# Minibinder variants against a pyridoxamine 5'-phosphate oxidase domain protein

A helical tyrosine of the target, offering both an aromatic ring and a hydrogen-bonding hydroxyl, lay where the helices of a 64-residue minibinder met the site. The target was a bacterial pyridoxamine 5'-phosphate oxidase N-terminal domain-containing protein. All structures and binding outcomes described here were computed, not measured.

Target sequence: MGRFVLDPKEIKKEIIEMLEREKYIVLASCSDGRVTARTMSHINIGMDVYVQTDKKFLKVEQITKNPRVALCVGNLQIEGVAELKNHPSDPENAEFCNLYRQKHPGSFENYSSMKDEVVILVKPTLAILWKYIDGKPCRDYLLLNENIAYREYYELEGK

Starting binder: VRMTRRIKRLYRRAKRRLKRYARAGDYVGVYRFGERFLRRYGRQLSKAAIEYITNAMMYFASSQ

Structure prediction before any mutation:
């Protein structure tokens, strides 16, 4: 008996609050068999995670070739698909800029107007939270496309 | 922590210097200057000022 159905709305709320609370998140990207990861200054709008960067940086080259990425912070792991958006100043990024300026004013003031800056949107497909509940290790899964959530407990040998 | 008028003036100068390094694409310069400023004056800075400088420094850390 390893899986328990959870309310996806409650798991989304938990993850959204965590993404809002955490200042930074690790972004992993991959192309041509090379995996790289770095800490990013992020914001979120619901479950969608946004960062900005210089379009000439390696992560952008990798995402252009392979949009599949991962995010990690604390006990949260996210798999998702990255989209390159326009410059932060583009009207489509107005909500991003409002939230980014509030959360990361030093990054906003120093980098958001640079000509090569680009916004990256990560749309999650799978989110995983590892937890201890009543001393037992488990994982909560949220499948975004299916809009389902469940908990699986860590199985121990000999019981 | 409340900043004194002197520390506020130094902080404003620091923000301008961070911006000059950033405009030049000298992200190592942003990091080195920010780190030295926090080491020298960090105990006299507000939490918001420390976060601002740290936030600007993170661009180098994420430059891949």
């Amino acid at each position: 008996m390893g899986r328990f159905v959870l309310d996806p709305k409650e798991i989304k709320k938990e993850i959204i609050e965590m993404l809002e609370r955490e200042k930074y998140i690790v972004l992993a990207s991959c192309s041509d068999g090379r995996v790289t990861a770095r800490t990013m200054s992020h914001i979120n709008i619901g479950m969608d995670v946004y960062v900005q960067t210089d379009k000439k940086f390696l992560k952008v080259e990798q995402i252009t070739k392979n949009p599949r990425v991962a995010l990690c912070v604390g006990n949260l792991q996210i798999e998702g698909v990255a989209e390159l958006k326009n410059h932060p100043s583009d009207p489509e990024n107005a909500e991003f800029c409002n939230l980014y300026r509030q959360k990361h004013p030093g990054s906003f003031e120093n980098y958001s107007s640079m000509k090569d800056e680009v916004v990256i949107l990560v749309k999650p497909t799978l989110a995983i939270l590892w937890k201890y509940i009543d001393g037992k290790p488990c994982r909560d899964y949220l499948l975004l496309n299916e809009n389902i959530a469940y908990r699986e407990y860590y199985e121990l040998e000999g019981k | 922590v409340r900043m004194t008028r002197r520390i506020k003036r130094l902080y404003r100068r620091a923000k301008r210097r961070l911006k000059r390094y950033a405009r030049a694409g000298d992200y190592v310069g942003v990091y080195r200057f920010g780190e030295r400023f926090l080491r020298r004056y960090g105990r006299q800075l507000s939490k918001a000022a420390i976060e601002y400088i740290t936030n600007a420094m993170m661009y180098f850390a994420s430059s891949q």

In the starting model, that tyrosine, Tyr111, met binder Ala22, Tyr27, Ala56 and Tyr59. The binder's third helix supplied most of the interface, and its short tail reached target Arg38, Phe57 and Lys59. Each trial made one replacement in the running best, which at first was the starting binder.

## The end of the first helix

Trial 1 changed binder Arg23 to Gln, and the variant ranked higher. Neither side chain held a lasting contact with the target in this comparison, so the contacts did not explain the benefit of exchanging a positive charge for a neutral amide. Gln23 was carried forward.

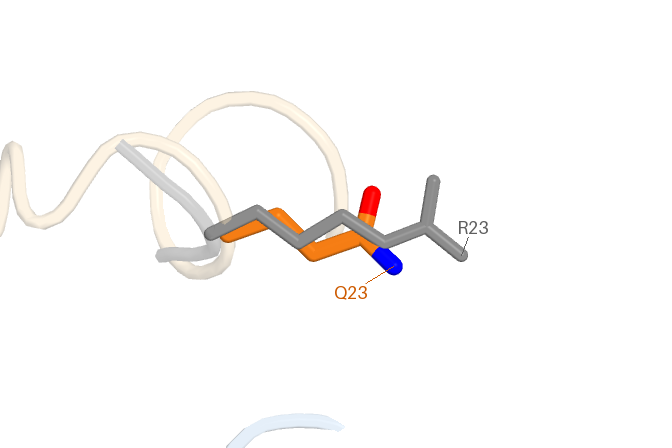
Arg23 to Gln, with the old side chain in gray and the new one in orange; target residues, blue in close-ups, were too distant to be drawn here. Only one of the repeated predictions is pictured each time, with dashes for its possible hydrogen bonds; some don't hold up in repeat predictions, and the text doesn't count them.

## The tail and third helix against the target's strands

In trial 2, binder Gln64 to Asn came out behind in the prediction. The terminal glutamine had rested against target Leu58 and used its backbone to hydrogen-bond with Arg38 and Lys59. Asparagine, one methylene shorter, only grazed that region. Binder Ser62 picked up contact with target Arg38, but in this design that apparently did not make up for the looser tail. Gln64 stayed.

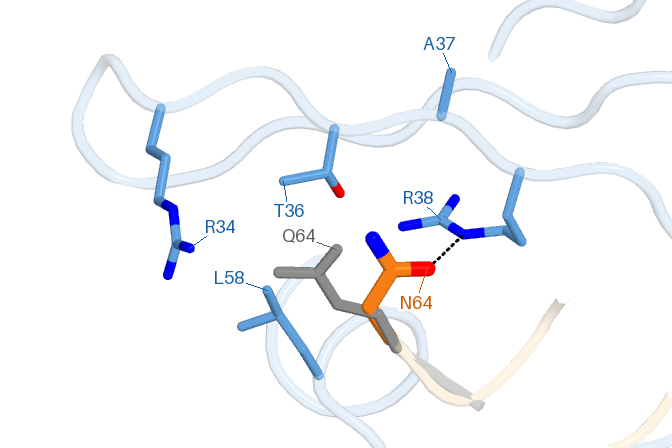
Gln64 to Asn beside target Arg34, Thr36, Ala37, Arg38 and Leu58.

Binder Met58 to Ile, in trial 3, ranked far lower and was dropped. Methionine had reached from the third helix to target Tyr24 and Thr39. The isoleucine variant could not be placed reliably on the target, which left no new contacts from which to explain so large a fall.

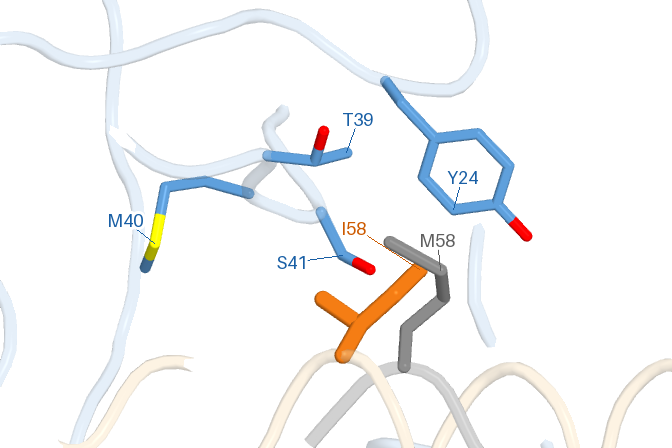
Met58 to Ile with target Tyr24, Thr39, Met40 and Ser41.

## The loop after the first helix

Trial 4 changed binder Gly25 to Lys, with a positive predicted effect. Glycine had made no stable contact, whereas lysine formed salt bridges with target Asp54 and Asp116 and lay against Met114. Its charged tip and long hydrocarbon stem plausibly suited this mixed patch well enough to outweigh the like charge of nearby target Lys56. Elsewhere, binder Lys19 gained a hydrogen bond to the backbone of target Glu109, and binder Ser62 met target Met40. Lys25 joined the running best.

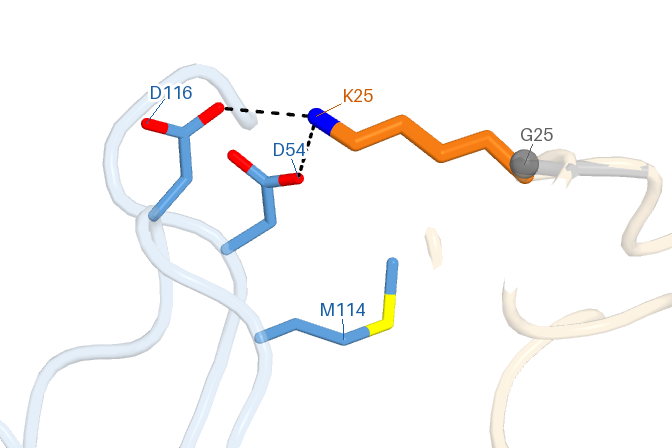
Gly25 to Lys with target Asp54, Met114 and Asp116.

## Around the rim of the site

The variant in trial 5, binder Val30 to Ile, ranked lower. Both residues only brushed target Tyr111 from the second helix, but with isoleucine, binder Tyr27 lost its own contact with that ring. The extra bulk may have disturbed the neighboring packing, and a hydrogen bond regained at the tail did not rescue the variant. Val30 was retained.

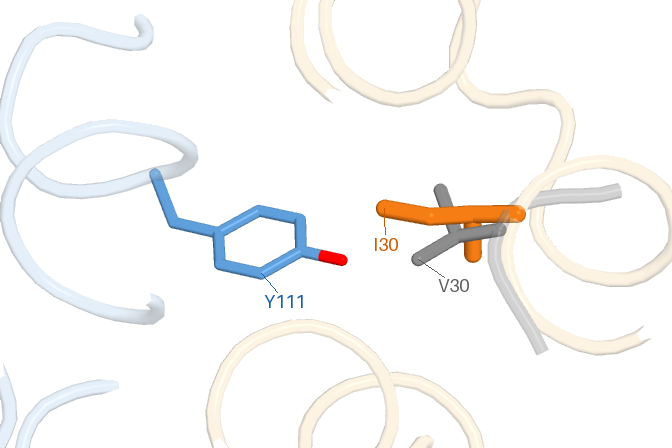
Val30 to Ile near target Tyr111.

Trial 6, binder Glu51 to Asp, left the ranking about level. Glutamate had formed a salt bridge with target Lys23, which the shorter aspartate scarcely reached. That ion pair therefore seemed to contribute little, as is common where water competes for the charges. The running best kept Glu51.

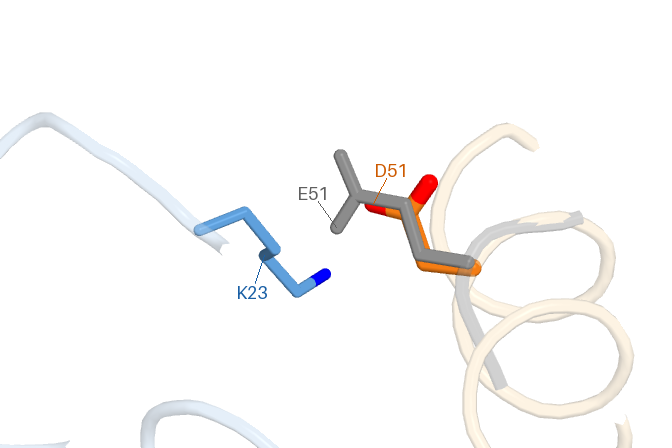
Glu51 to Asp near target Lys23.

For binder Lys25 to Ala, in trial 7, the predicted effect was strongly negative. A methyl group could offer neither lysine's charge to target Asp54 and Asp116 nor its long stem to Met114, and the variant had no dependable bound arrangement. This suggested that the loop lysine helped to position the whole binder. It stayed in place.

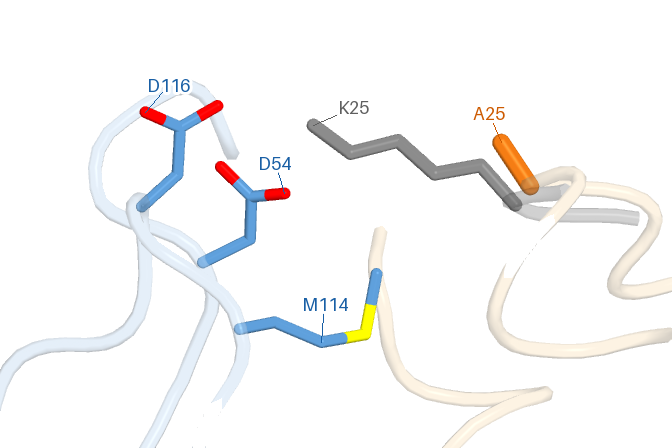
Lys25 to Ala, laid onto the earlier design's pose, with target Asp54, Met114 and Asp116.

In trial 8, binder Ser63 to Gln came out about even. Either residue leaned on target Phe57, so the longer side chain found no new partner. Binder Tyr52 gained a hydrogen bond to target Asn110 while binder Lys19 lost its bond to the backbone of target Glu109, shifts that may have offset each other. Ser63 was kept.

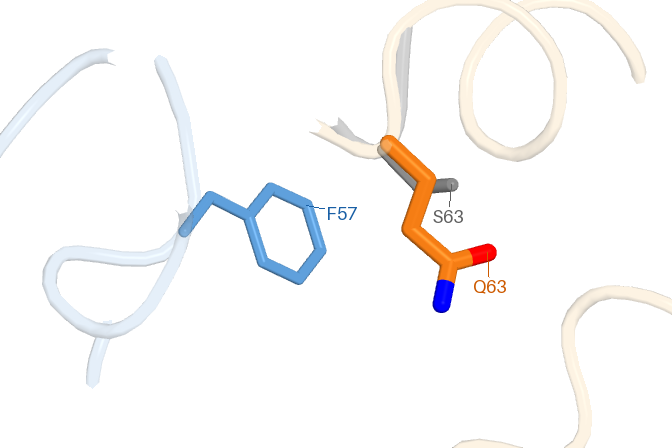
Ser63 to Gln beside target Phe57.

## The third helix and its tail

Trial 9 changed binder Asn55 to Leu and came out far behind in the prediction. Asparagine had nestled against target His104, Gly106 and Ser107, hydrogen-bonding to Ser41, His104 and the backbone of Gly106 and Ser107. Leucine is similar in size, but its side chain can neither donate nor accept a hydrogen bond. Leaving those polar groups without a partner was a likely reason that no convincing complex emerged. Asn55 remained.

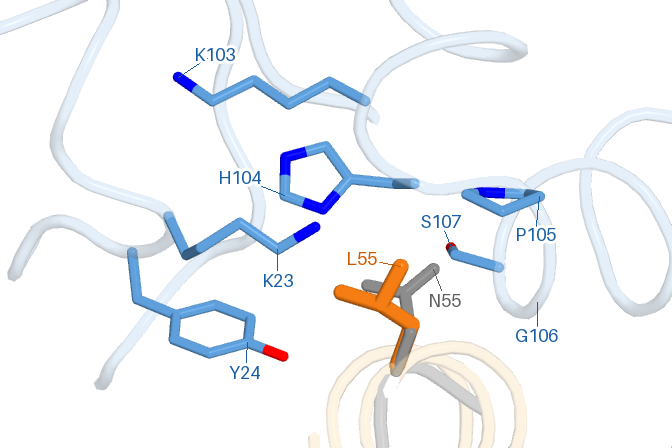
Asn55 to Leu, superimposed on the earlier design's pose, with target residues including Tyr24, His104, Gly106 and Ser107.

Binder Tyr52 to Lys ranked far lower in trial 10. Tyrosine had covered target Pro105, Gly106 and Glu109 and hydrogen-bonded to the glutamate. Lysine touched the same residues and even formed a salt bridge with Glu109. A broad, rigid ring probably fitted the proline and glycine surface much better than a flexible chain could, despite the matching charge. The replacement was discarded.

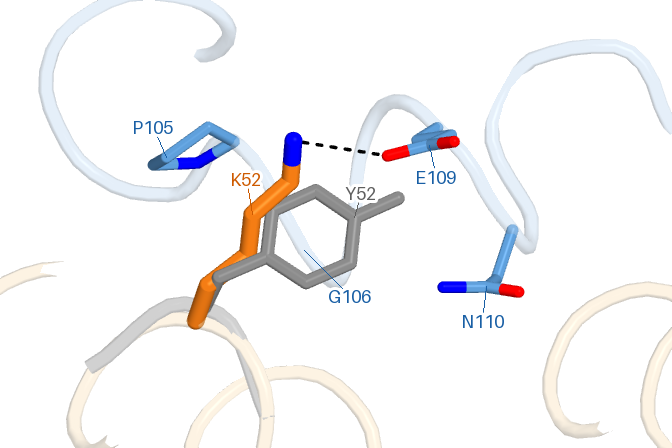
Tyr52 to Lys with target Pro105, Gly106, Glu109 and Asn110.

Trial 11 repeated binder Gln64 to Asn, and the predicted effect was positive. In the running best, glutamine had made a backbone-to-backbone hydrogen bond with target Lys59. Asparagine bonded through its backbone to both Arg38 and Lys59 and added a side-chain bond to Arg38, while binder Tyr52 gained a hydrogen bond to target Asn110.

The only sequence difference from trial 2 was binder Lys25, which may have seated the binder so that the shorter amide could meet the arginine. Asn64 was carried forward.

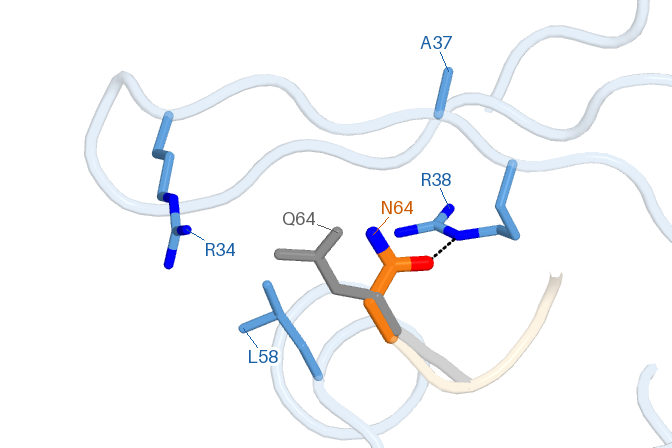
Gln64 to Asn with target Arg34, Ala37, Arg38 and Leu58.

Binder Met58 to Ile returned in trial 12 and ranked about the same as the running best. Isoleucine kept methionine's contact with target Tyr24 but not the one with Thr39. Since trial 3 the binder had acquired Lys25 and Asn64, and their extra anchoring perhaps made a shorter, branched side chain tolerable. With nothing gained, Met58 stayed.

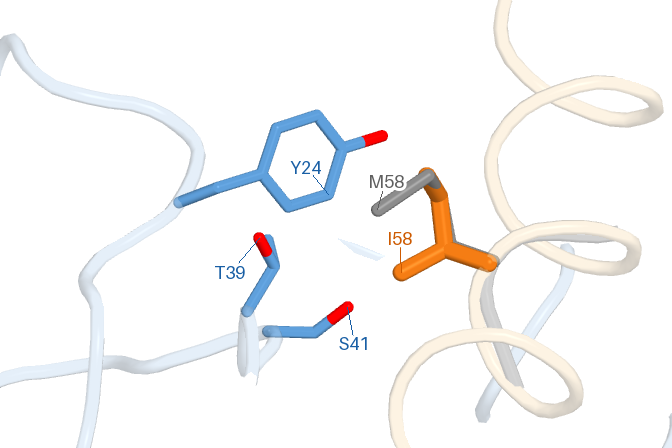
Met58 to Ile beside target Tyr24, Thr39 and Ser41.

## The loop facing the target's aspartates

Trial 13, binder Lys25 to Val, had a large negative predicted effect and was not kept. Lysine had bridged target Asp54 and Asp116 and touched Met114, but the valine variant found no trustworthy placement. Valine has more hydrophobic surface than alanine, yet it likewise lacks the reach and charge that this patch appeared to favor.

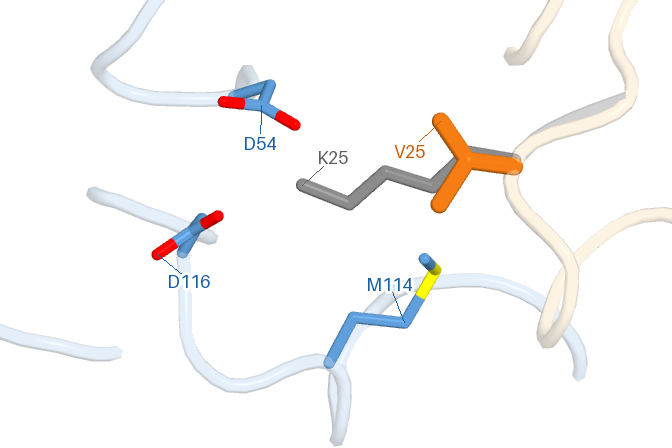
Lys25 to Val, overlaid on the earlier design's pose, with target Asp54, Met114 and Asp116.

In trial 14, binder Lys25 to Met fell far behind in the prediction, again without a reliable bound model. Methionine resembles lysine's long, unbranched stem and could in principle lie against target Met114, but it cannot form salt bridges with the aspartates. Taken with alanine and valine, this pointed to the positive charge as the important feature. Lys25 remained in the running best.

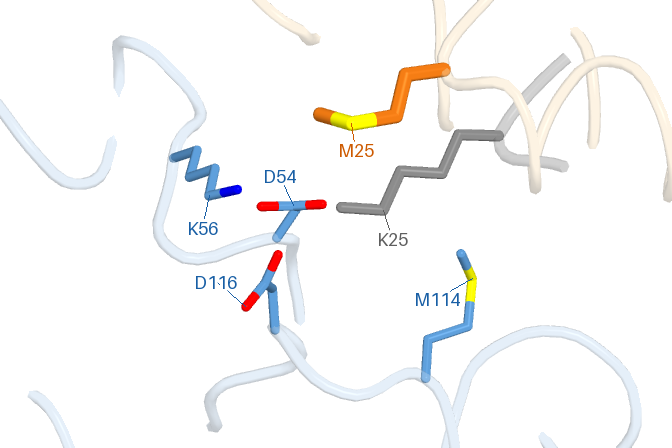
Lys25 to Met with target Asp54, Lys56, Met114 and Asp116.

## Around target Asn110 and Tyr111

Binder Lys19 to Ile, in trial 15, ranked lower. The hydrogen bond from this residue's backbone to target Asn110 survived, and isoleucine added contact with Glu109. A hydrophobic group was probably a poorer neighbor for that acidic residue than a positive charge, although lysine had shown no salt bridge to it. Lys19 was retained.

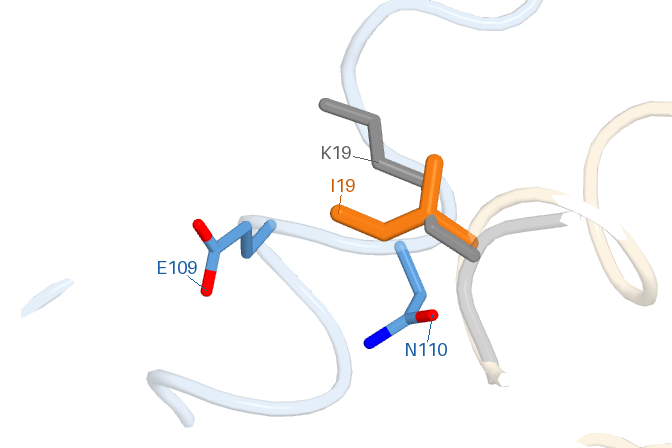
Lys19 to Ile beside target Glu109 and Asn110.

Trial 16 changed binder Phe60 to Ala, which came out ahead in the prediction. The phenylalanine had no persistent target contact, and alanine only skimmed Tyr111, so any benefit was probably indirect. Binder Tyr59 gained contact with target Thr53, and binder Ser62 moved from target Met40 to Arg38. Meanwhile, binder Tyr27 lost contact with target Tyr111, and binder Tyr52 lost its bond to target Asn110. Removing the bulky ring may have let the third helix settle differently, though these mixed changes gave no clear explanation. Ala60 was carried forward.

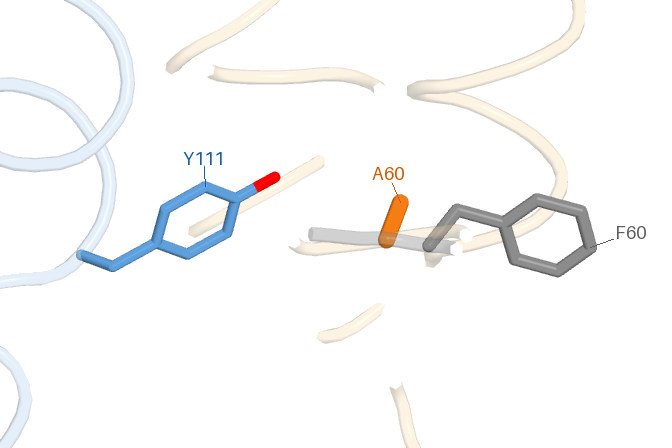
Phe60 to Ala near target Tyr111.

With binder Ala56 to Val, trial 17 ranked higher. Alanine had offered only a backbone hydrogen bond to target Tyr111. Valine preserved it and pressed its side chain against Gly106, Asn110 and Tyr111, apparently filling space that alanine had left open.

Nearby, binder Asn55 regained hydrogen bonds to target Ser41 and His104, as did binder Tyr52 to target Asn110. Contacts from binder Ala22 to target Asn110 and from binder Tyr59 to target Thr53 were lost. Val56 entered the running best.

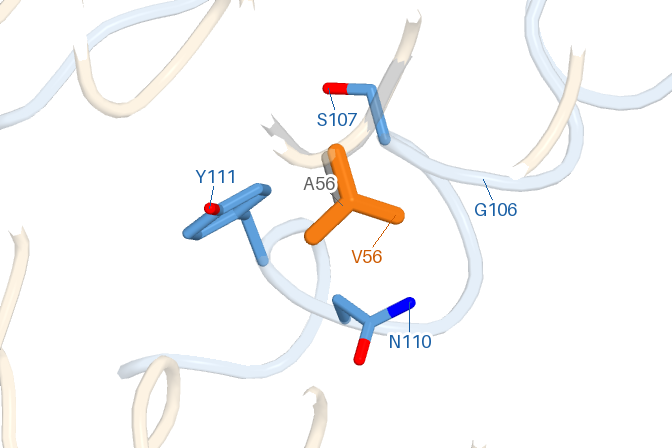
Ala56 to Val with target Gly106, Ser107, Asn110 and Tyr111.

Trial 18 changed binder Ala22 to Val, and the predicted effect was negative. Alanine had sat against target Tyr111, and valine touched Asn110 as well. However, binder Lys19 exchanged its backbone hydrogen bond to target Asn110 for a bond to the backbone of Glu109, and binder Asn55 lost a hydrogen bond to target Tyr24. The branched side chain may have nudged an already close fit, or suited the first helix less well than alanine. Ala22 stayed.

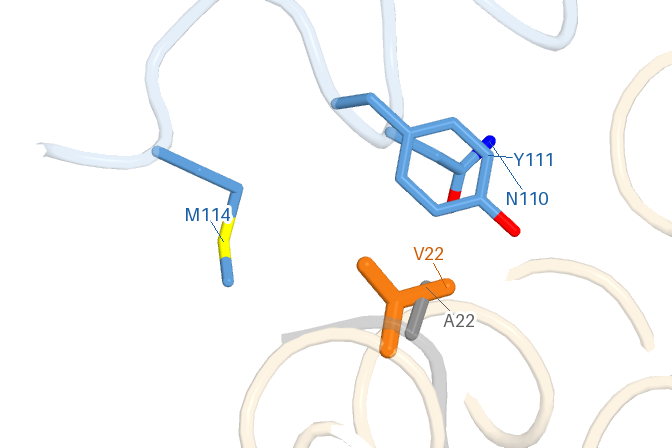
Ala22 to Val with target Asn110, Tyr111 and Met114.

## The whole interface

The best design overall came from trial 17 and ranked far higher than the start, with a confidently predicted interface. It combined Arg23 to Gln, Gly25 to Lys, Ala56 to Val, Phe60 to Ala and Gln64 to Asn. In this model, binder Gln23 hydrogen-bonded to the backbone of target Asn110 and touched Met114, contacts not seen when it was introduced.

Final binder: VRMTRRIKRLYRRAKRRLKRYAQAKDYVGVYRFGERFLRRYGRQLSKAAIEYITNVMMYAASSN

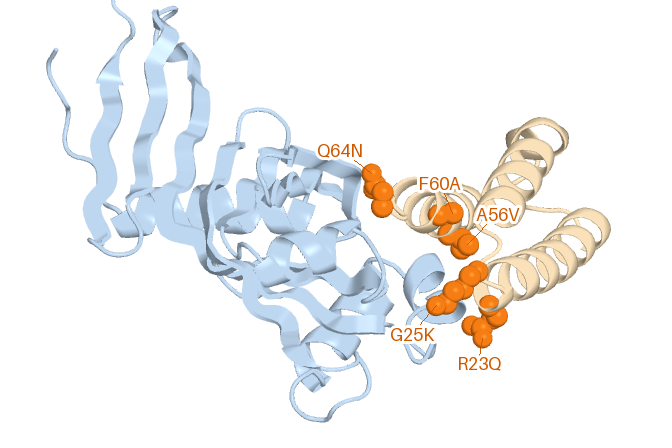
The final complex, with the target in pale blue, the binder in pale orange and the side chains that differed from the start as orange spheres.

The predictions favored an interface carried by the binder's third helix. It had an aromatic ring at position 52 over target Pro105 and Gly106, a small amide at 55 bonded into the polar pocket around target His104, and a compact hydrophobic residue at 56 against target Tyr111. Methionine was the safer choice at binder position 58. Binder Tyr59 lay against target Phe57 and Tyr111 and hydrogen-bonded to Glu117 and the backbone of Asp54, but no replacement tested its importance.

Beyond that helix, the predictions favored a long, positively charged side chain at binder position 25 for target Asp54 and Asp116. With that lysine present, asparagine at binder position 64 suited target Arg38. Elsewhere on the binder, they preferred glutamine at 23 and alanine at 60, while positions 51 and 63 tolerated the polar alternatives tried.

The choices to avoid, by prediction, were an uncharged residue at binder position 25, leucine in place of the amide at 55 and lysine in place of the ring at 52. Added bulk at 22 or 30 and isoleucine at 19 were also disfavored, though less severely.